Recognition of the copper chaperone CopZ by an antibody Fv

The site on the copper chaperone CopZ is a largely helical surface, rich in polar and charged side chains and bordered by loops and a strand. Such groups are well solvated, so a binder that covers them must compensate for the water it displaces. Here the binder is an antibody Fv. All structures and changes in binding come from computation, not measurement.

Target sequence: MEQKTLQVEGMSCQHCVKAVETSVGELDGVSAVHVNLEAGKVDVSFDADKVSVKDIADAIEDQGYDVAK

Starting Fv: VH: QVQLVESGGGVVRPGRSLRLSCAASGFTFSDFDMNWVRQAPGKGLEWVAYIDKDGKYQYYRDSVKGRFTISRDDSKNTLYLQMNSLRTEDTAVYYCARTIDEYITPYDDAYAMAVWGLGTTVTVSS VL: DIVMTQSPLSLSVTPGEPASISCRSSQSVVFRNGNSYLDWYLQKPGHSPQLLIYLASKRFSGVPDRFSGSGSGTEYTLKISRVEAEDVGVYYCMQDVQFPYTFGQGTKLEIK

Folding the sequences together gives this model.
């Protein structure tokens, strides 16, 4: 199990939190998602054998938010 | 019968603490996000704090951040507001409020406050 | 913070006549899903607030159909087609598109 914090722009509300948690949480291999709105961060716990950081970032960007880097 | 009943209000001096409770009945408390809203005497409504159904996220208005803590105990069907370092500006009737039972999508919900308690009065004066 | 501005702040209406209350937000309360996160509440004298309208135009359960909401973007309206005595109180709009949730200043409705 790995943990990663992604920097995410454009999140300002609980609607954003719901969208990100749902889209990232649907990925096979993700065990936990936590959104910090004030800091613009998404913390993810995941099985690197099943899902990549790129897969996670893509899921967030599909919801309309920009992942830094 | 869906009901929310607040308690724990009172008269205190500035700098002191109070803990408000909101007892829920008639619905599955753990299914709903909750809010605290306050109303100063003769004034309008002011949102204070929010907690999601899982107790995972808490948000506050800026004027209470660091002083107030919202929490929930689903085993007791109770919402709490711990109010520390109280100021005269915190004088108000405090309402707890439950979100509407309305589903939009797996990616979003409605957040209107559909059920309100009776309110409990907090007075902070010298 | 999104500032919600109501007008008028007070109105006096003859029973049976219509009433209209407007609410303007300092920025859009429309989320990317297309929904307007604008709610209307009534606080009757001596009572807790009660929800009337959510998502700008949806009437909450048990609310009479003489209440309707409309609007888009930053401008919203609550209409009462025929005011009744039990409609007396203070009406608030509120946005819940983003934290902090913010209310308008309230509109006091009285009967002539």
């Amino acid at each position: 199990m790995e943990q990663k914090t992604l920097q995410v722009e454009g999140m300002s509300c609980q609607h954003c939190v719901k969208a990100v948690e749902t889209s990232v949480g649907e990925l096979d291999g993700v065990s936990a998602v936590h959104v910090n709105l004030e800091a613009g961060k998404v913390d993810v716990s995941f099985d690197a054998d099943k899902v990549s950081v790129k897969d996670i970032a893509d899921a967030i960007e599909d919801q309309g938010y920009d992942v830094a880097k | 019968q869906v009901q929310l009943v607040e308690s724990g209000g009172g008269v205190v001096r500035p700098g002191r603490s109070l803990r408000l409770s909101c007892a829920a009945s008639g619905f599955t408390f753990s299914d709903f996000d909750m809010n605290w809203v306050r109303q100063a005497p003769g004034k309008g409504l002011e949102w204070v704090a929010y907690i999601d159904k899982d107790g995972k996220y808490q948000y506050y208005r800026d004027s209470v951040k660091g002083r107030f803590t919202i929490s929930r105990d689903d085993s007791k069907n109770t919402l709490y507001l711990q109010m520390n370092s109280l100021r005269t500006e915190d004088t108000a009737v405090y309402y707890c409020a439950r979100t509407i039972d309305e589903y939009i999508t797996p990616y979003d919900d409605a957040y209107a406050m559909a059920v309100w308690g009776l309110g409990t009065t907090v007075t902070v004066s010298s | 913070d999104i500032v919600m501005t109501q007008s008028p702040l007070s109105l006096s209406v003859t029973p049976g006549e219509p009433a209209s209350i407007s609410c303007r937000s300092s920025q859009s309360v429309v989320f990317r899903n297309g929904n307007s996160y604008l709610d209307w509440y009534l606080q009757k004298p001596g009572h807790s607030p009660q929800l009337l309208i959510y998502l700008a135009s949806k009437r909450f359960s048990g609310v009479p159909d003489r209440f309707s909401g409309s609007g888009s973007g930053t401008e919203y309206t609550l209409k009462i087609s025929r005011v009744e005595a039990e409609d007396v109180g203070v009406y608030y709009c509120m946005q819940d598109v983003q934290f902090p949730y913010t209310f308008g200043q309230g509109t006091k409705l009285e009967i002539k």

Numbering runs sequentially along each chain, not by an antibody scheme. Binder residues are marked heavy or light, and unmarked residues belong to CopZ. Each mutant is built on, and compared with, the incumbent, the best design so far.

1. Modeling suggests that, upon light R32N, the binder loses affinity for the target. The CDR-L1 arginine hydrogen-bonds to the backbone of Q63 and lies against G64, whereas asparagine only grazes Q63 and Y65. Its shorter reach probably explains the loss in this setting. The starting design remains the incumbent.

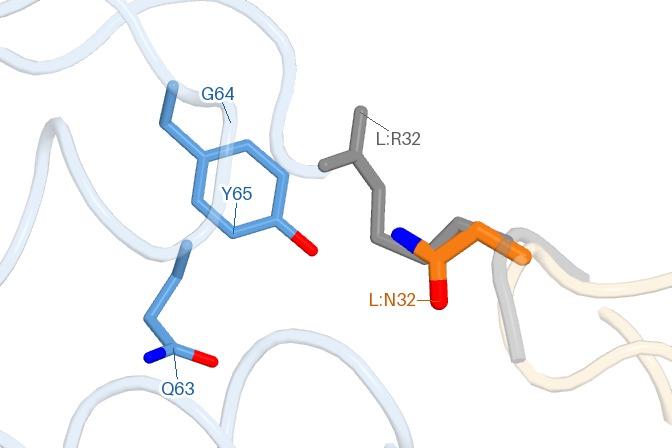
Light R32N near target Q63, G64 and Y65, with the old side chain gray, the new one orange and target residues blue. In every panel, a dashed line is a polar contact in that particular model; the description keeps to bonds found in a majority of the models.

2. The light Y37F substitution is predicted to enhance affinity. Both rings rest against H15 from CDR-L1, so the contacts alone do not explain the gain. Possibly the tyrosine hydroxyl costs desolvation without earning a hydrogen bond to the target. This mutant becomes the incumbent.

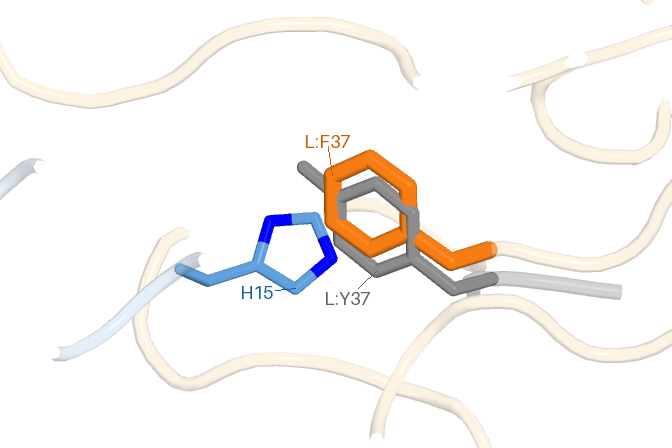
Light Y37F beside target H15.

3. The binder is altered by heavy Y111R, and its predicted grip is greatly loosened. The CDR-H3 tyrosine lies against Q14 and H15, while the mutant cannot be placed reliably on the target. A flexible cation is presumably a poor substitute for a broad ring here, and the tyrosine stays.

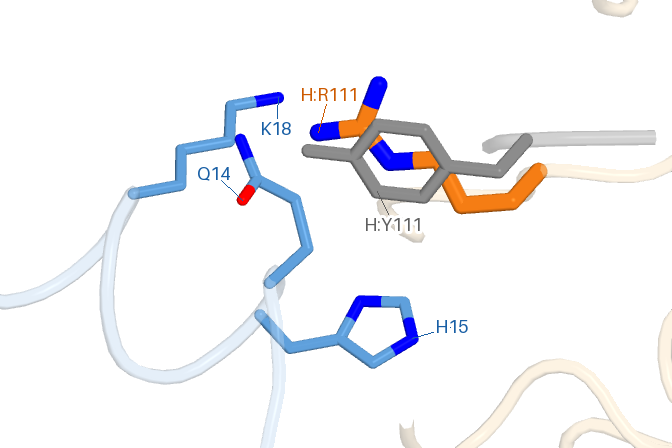
Heavy Y111R with target Q14, H15 and K18.

4. When light Q98K is introduced into the incumbent, computed binding is essentially unchanged. The CDR-L3 glutamine skims S12, C13 and Q14. Lysine settles against C13, but heavy K56 loses its contact with H34, and the two effects may cancel. The incumbent stands.

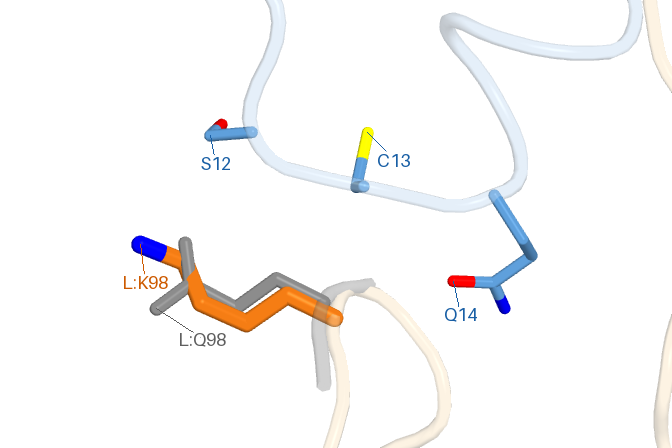
Light Q98K with target S12, C13 and Q14.

5. Put simply, heavy Y57V/Y59N with light F37S/Q98R is predicted to make this binder stick far less tightly. No reliable bound structure emerges. In the incumbent, heavy Y57 of CDR-H2 covers V17, E21, H34 and V35 and hydrogen-bonds to E21 and the V35 backbone, while heavy Y59 meets L37 and light F37 meets H15. Removing these rings probably strips away much of the packing, though no single mutation can be blamed. The set is discarded.

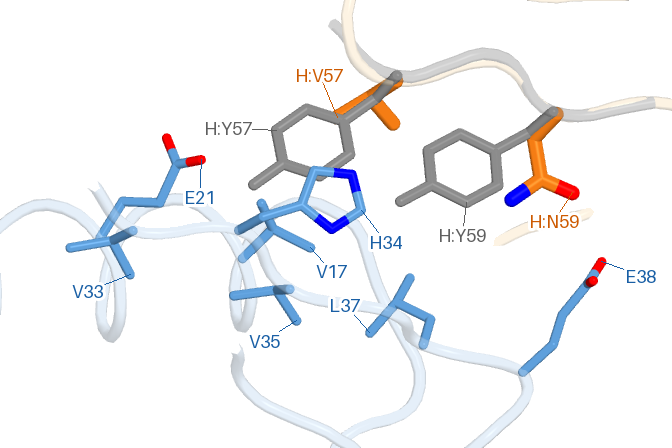
Heavy Y57V/Y59N, laid onto the earlier design's pose, with target V17, E21, H34, V35 and L37.

6. Predicted affinity after light R32G/F37Y/V97L: sharply reduced. Glycine gives up the contacts with Q63 and G64, tyrosine reverses the favorable mutation beside H15, and leucine remains as marginal to the interface as valine. Light Q98 gains contact with C13, but heavy D108 lets go of H15 and heavy P106 of T22. The damage thus appears to span both chains, and the incumbent is kept.

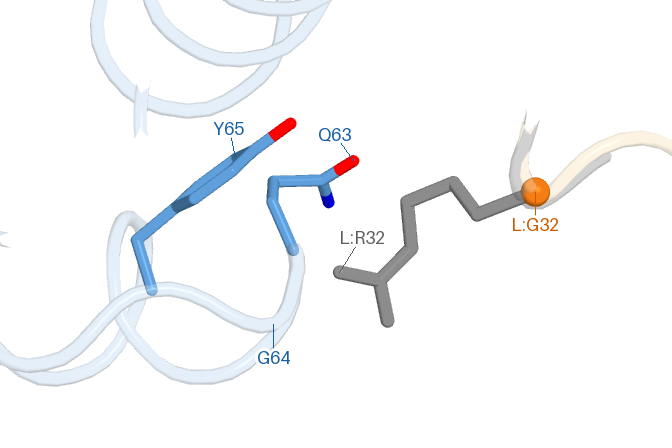
Light R32G with target Q63, G64 and Y65.

7. Modeling suggests that, upon heavy Y59V/Y111H with light D96Q/V97N, the binder loses much of its affinity. The mutant's placement is uncertain. The mutations shrink the side chains that cover L37, Q14 and H15, and may distort CDR-L3, where the light D96 backbone hydrogen-bonds to Q14 and H15. Their effects cannot be separated, and none is retained.

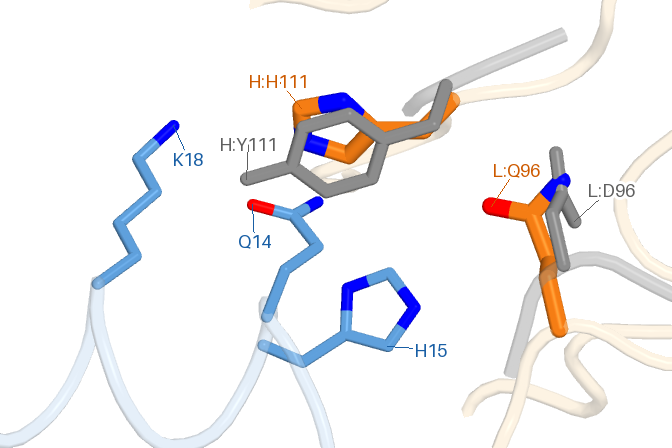
Heavy Y111H and light D96Q with target Q14, H15 and K18.

8. The combination of heavy K56D/P106K and light F31H/F99W is predicted to reduce affinity severely. No dependable complex is found. Heavy K56 ordinarily forms a salt bridge with E21, which aspartate would be expected to repel. The other mutations could disturb the heavy P106 backbone bond to T22 and the light-chain aromatic packing around C13, Q14 and H15. The incumbent stays.

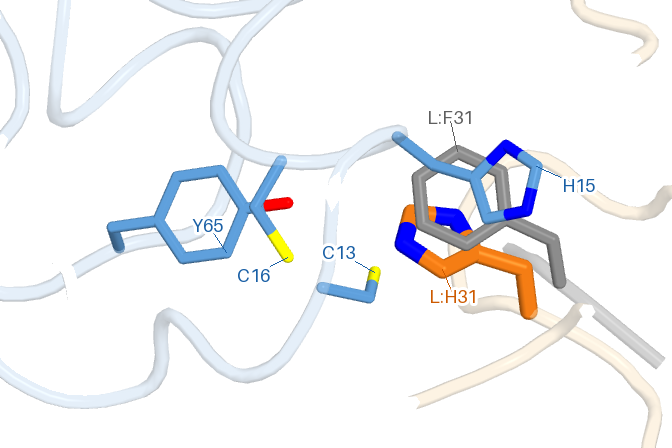
Light F31H with target C13, H15, C16 and Y65.

9. The binder is altered by heavy D109N, and its modeled grip is kept about as it was. The salt bridge from CDR-H3 to K18 gives way to glancing contact with H15 and K18, and heavy K56 slips off H34. The ion pair may do little more than repay its own desolvation. Aspartate is carried forward.

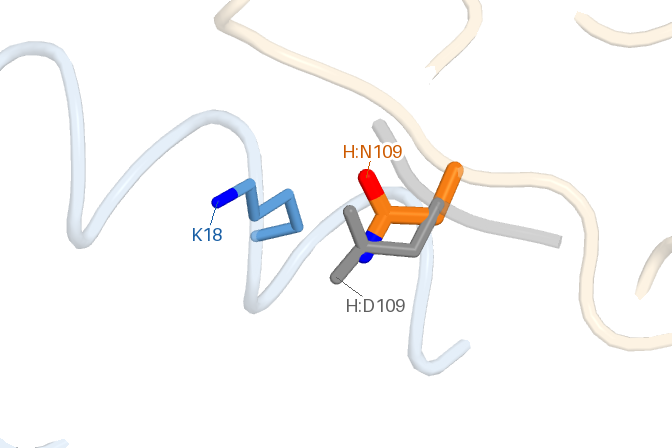
Heavy D109N beside target K18.

10. When heavy Y107F/D108K and light Y101D are introduced into the incumbent, predicted binding is greatly weakened. The original side chains hydrogen-bond to E26, H15 and Q14, respectively, whereas the mutant has no trustworthy bound arrangement. Deleting a hydroxyl, reversing a charge and exchanging a ring for a carboxylate could each contribute. All are dropped.

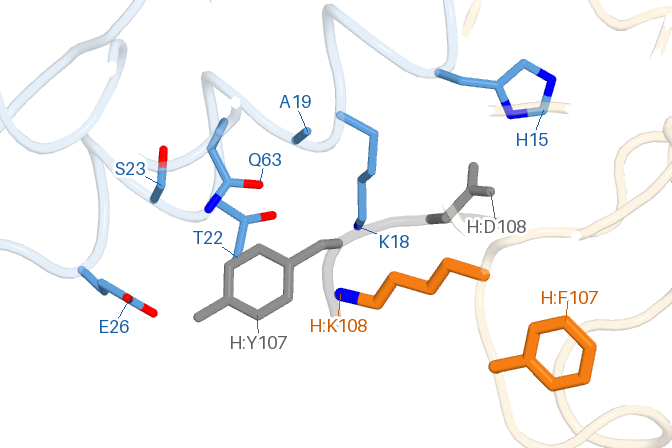
Heavy Y107F/D108K, laid onto the earlier design's pose, with target H15, T22, S23 and E26.

11. Put simply, heavy P106D with light F31H/R32S is expected to make this binder stick much less tightly. The new contacts cannot be assigned with confidence. Losing proline may relax CDR-H3 near T22, histidine offers C13 and H15 a more polar ring, and serine lacks arginine's reach toward Q63. The incumbent is unchanged.

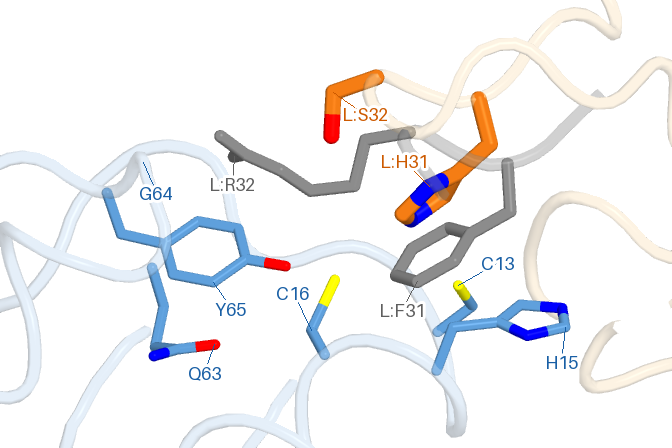
Light F31H/R32S with target C13, H15, Q63 and G64.

12. Computed affinity after light F99I: about the same. The CDR-L3 phenylalanine leans on Q14, whereas isoleucine merely brushes S12 and Q14. This ring therefore seems to contribute little despite touching the target. The mutation is not adopted.

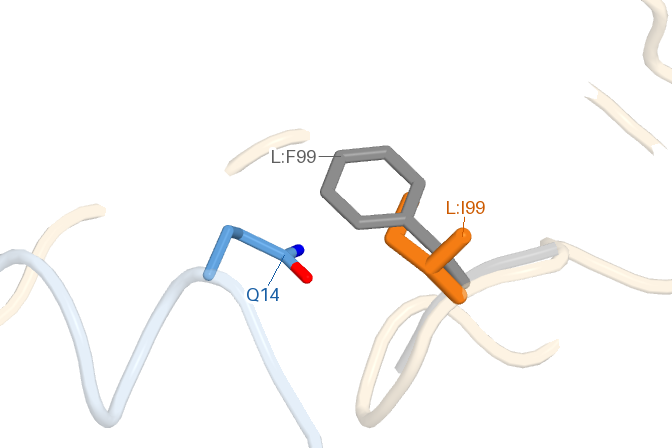
Light F99I beside target Q14.

13. Modeling suggests that, upon light R32N/N35Y/V97I, the binder gains affinity. Light N32 gives up the bond to Q63, light Y35 has no persistent target contact, and light I97 stays at the fringe of C13, Q14 and H15. Heavy P106 also loses its backbone bond to T22, so the contacts leave the gain unexplained. Since light R32N alone is unfavorable in the starting design, its companions or the changed background presumably compensate. This mutant becomes the incumbent.

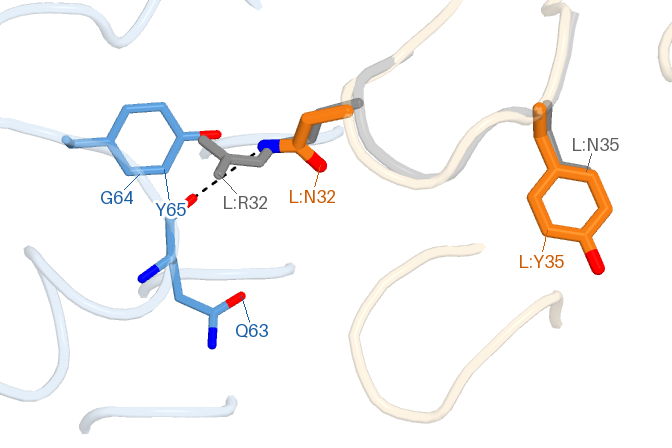
Light R32N/N35Y with target Q63, G64 and Y65.

14. The light F99N substitution is roughly neutral with respect to predicted affinity. Contact with Q14 fades, while light F31 gains packing against C16 and heavy Y107 gains a main-chain hydrogen bond with A19. Again the ring looks dispensable, but the incumbent is retained.

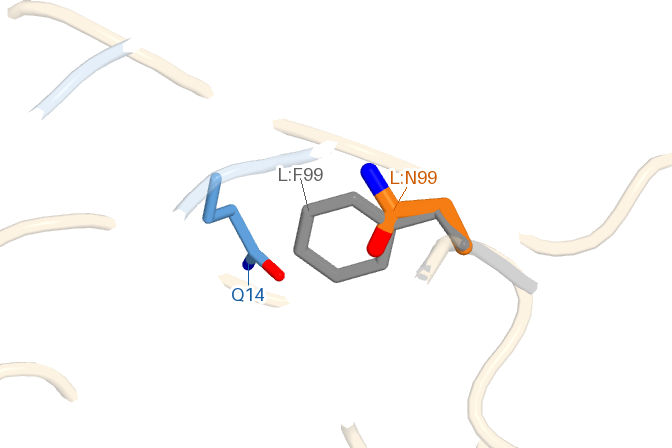
Light F99N beside target Q14.

15. The binder is altered by heavy Y103E with light Q98K/F99N/Y101I, and its predicted grip is thereby tightened. Light K98 now rests on S12, and light N99 pairs with S12 backbone to backbone. Light I101 abandons the tyrosine's hydrogen bond and packing with Q14, but heavy Y50 takes up contact there. The light D96 backbone releases Q14 and H15, as the heavy D109 backbone bonds to H15. Heavy position 103 has no lasting target contact before or after. Light Q98K and light F99N are each neutral alone, so the gain may arise from the other mutations or from the joint rearrangement. The whole set enters the incumbent.

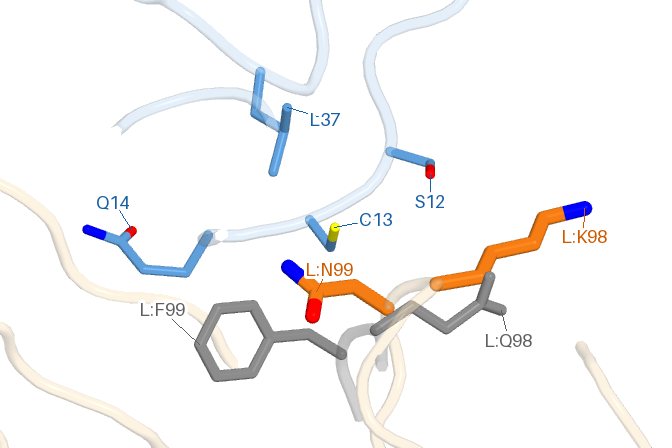
Light Q98K/F99N with target S12, C13, Q14 and L37.

16. When heavy Y50S and light F31Y/N32H/D96L are introduced into the incumbent, modeled binding is much weakened. Light Y31 and light H32 add hydrogen bonds to Y65. However, heavy S50 keeps the bond to Q14 without the ring's packing, light L96 can bond to H15 only through its backbone, and heavy D108 disengages from H15. New bonds at the rim apparently cannot offset losses at the center. The mutant is set aside.

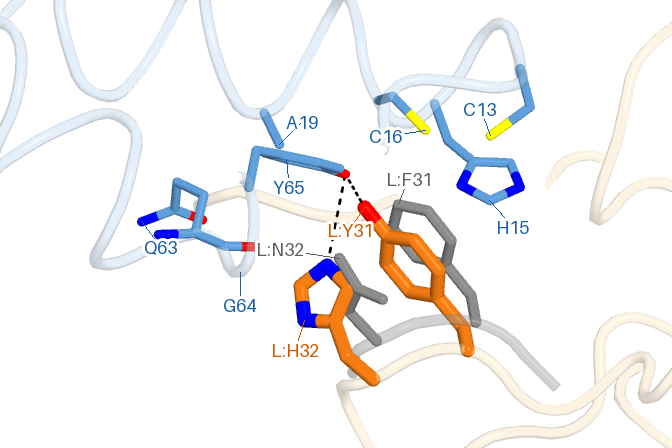
Light F31Y/N32H with target H15, C16, Q63 and Y65.

17. Put simply, heavy Y57Q/Y107Q with light D96N/I97M is predicted to make this binder stick far less tightly. Heavy Q57 still reaches V17 and the V35 backbone but loses E21 and H34, and heavy K56 loses its salt bridge and strand contacts. Heavy Q107 touches A19 and T22 but no longer bonds to E26. Light N96 holds H15 only by its backbone, and light M97 lacks the bond to S12. Glutamine seems unable to replace these tyrosines, although the light mutations may share the blame. The incumbent stands.

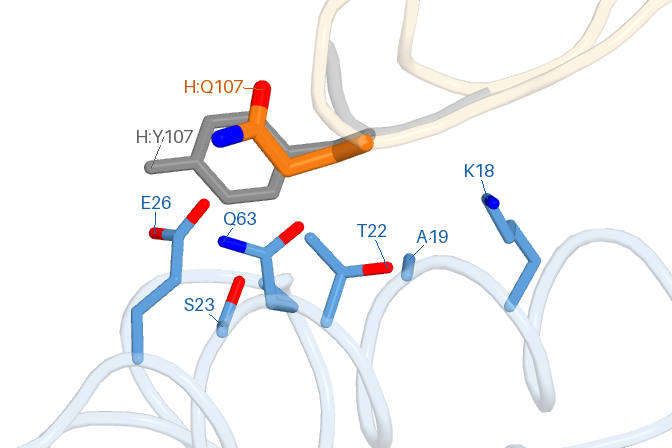
Heavy Y107Q with target A19, T22, S23 and E26.

18. Predicted affinity after heavy Y107V: greatly reduced. Tyrosine spans T22, S23, E26 and Q63 and hydrogen-bonds to E26, whereas the short valine makes no stable contact. Heavy D108 also loses H15 and heavy D109 its salt bridge to K18, despite new bonds from heavy Y111 to Q14 and light D96 to H15. The tyrosine probably both grips the helix and positions CDR-H3, and it is kept.

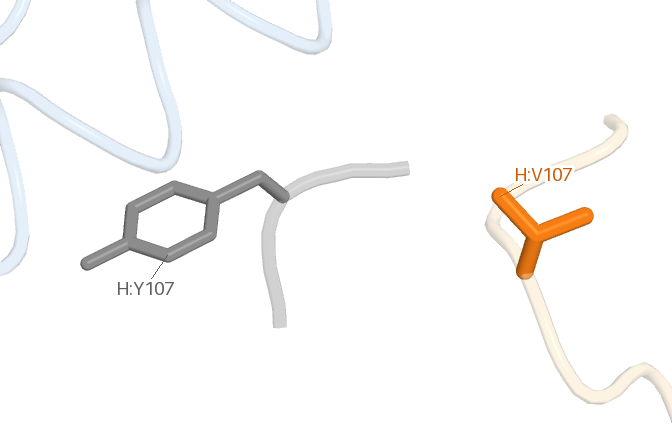
The site of heavy Y107V, with the old binder laid onto the new pose and no target residue close enough to be drawn.

The best design overall is mutant 15, which carries heavy Y103E and light R32N/N35Y/Y37F/V97I/Q98K/F99N/Y101I. It is predicted to bind far better than the starting Fv, with moderate confidence in the modeled interface.

Final Fv: VH: QVQLVESGGGVVRPGRSLRLSCAASGFTFSDFDMNWVRQAPGKGLEWVAYIDKDGKYQYYRDSVKGRFTISRDDSKNTLYLQMNSLRTEDTAVYYCARTIDEEITPYDDAYAMAVWGLGTTVTVSS VL: DIVMTQSPLSLSVTPGEPASISCRSSQSVVFNNGYSFLDWYLQKPGHSPQLLIYLASKRFSGVPDRFSGSGSGTEYTLKISRVEAEDVGVYYCMQDIKNPITFGQGTKLEIK

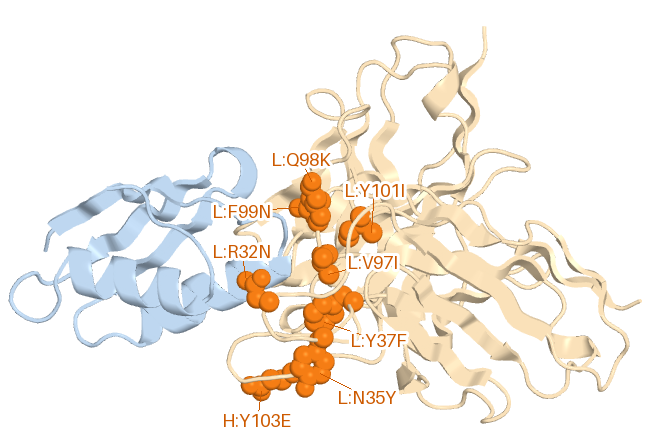
The final complex, with the target pale blue, the binder pale orange and side chains that differ from the start as orange spheres.

The predictions favor a binder that covers this polar surface with aromatic rings and well-placed hydrogen bonds. Single mutations support tyrosine at heavy 107 along the helix near E26, tyrosine at heavy 111 over Q14 and H15, and phenylalanine rather than tyrosine at light 37 against H15. The modeled contacts and combined mutants suggest, less directly, keeping heavy Y57 and heavy K56 by E21 and the strand, heavy Y59 on L37, and heavy Y50 on Q14. Around H15 they favor the ring of light F31 and the carboxylates of heavy D108 and light D96.

There is more latitude at light 98 and 99, where polar residues can meet the S12 loop, and at heavy 109, where a neutral amide serves about as well as the charge. The predictions disfavor replacing the central heavy-chain tyrosines with short or flexible side chains, reversing charges beside E21 or H15, and trading contacts with Q14 and H15 for hydrogen bonds at the rim.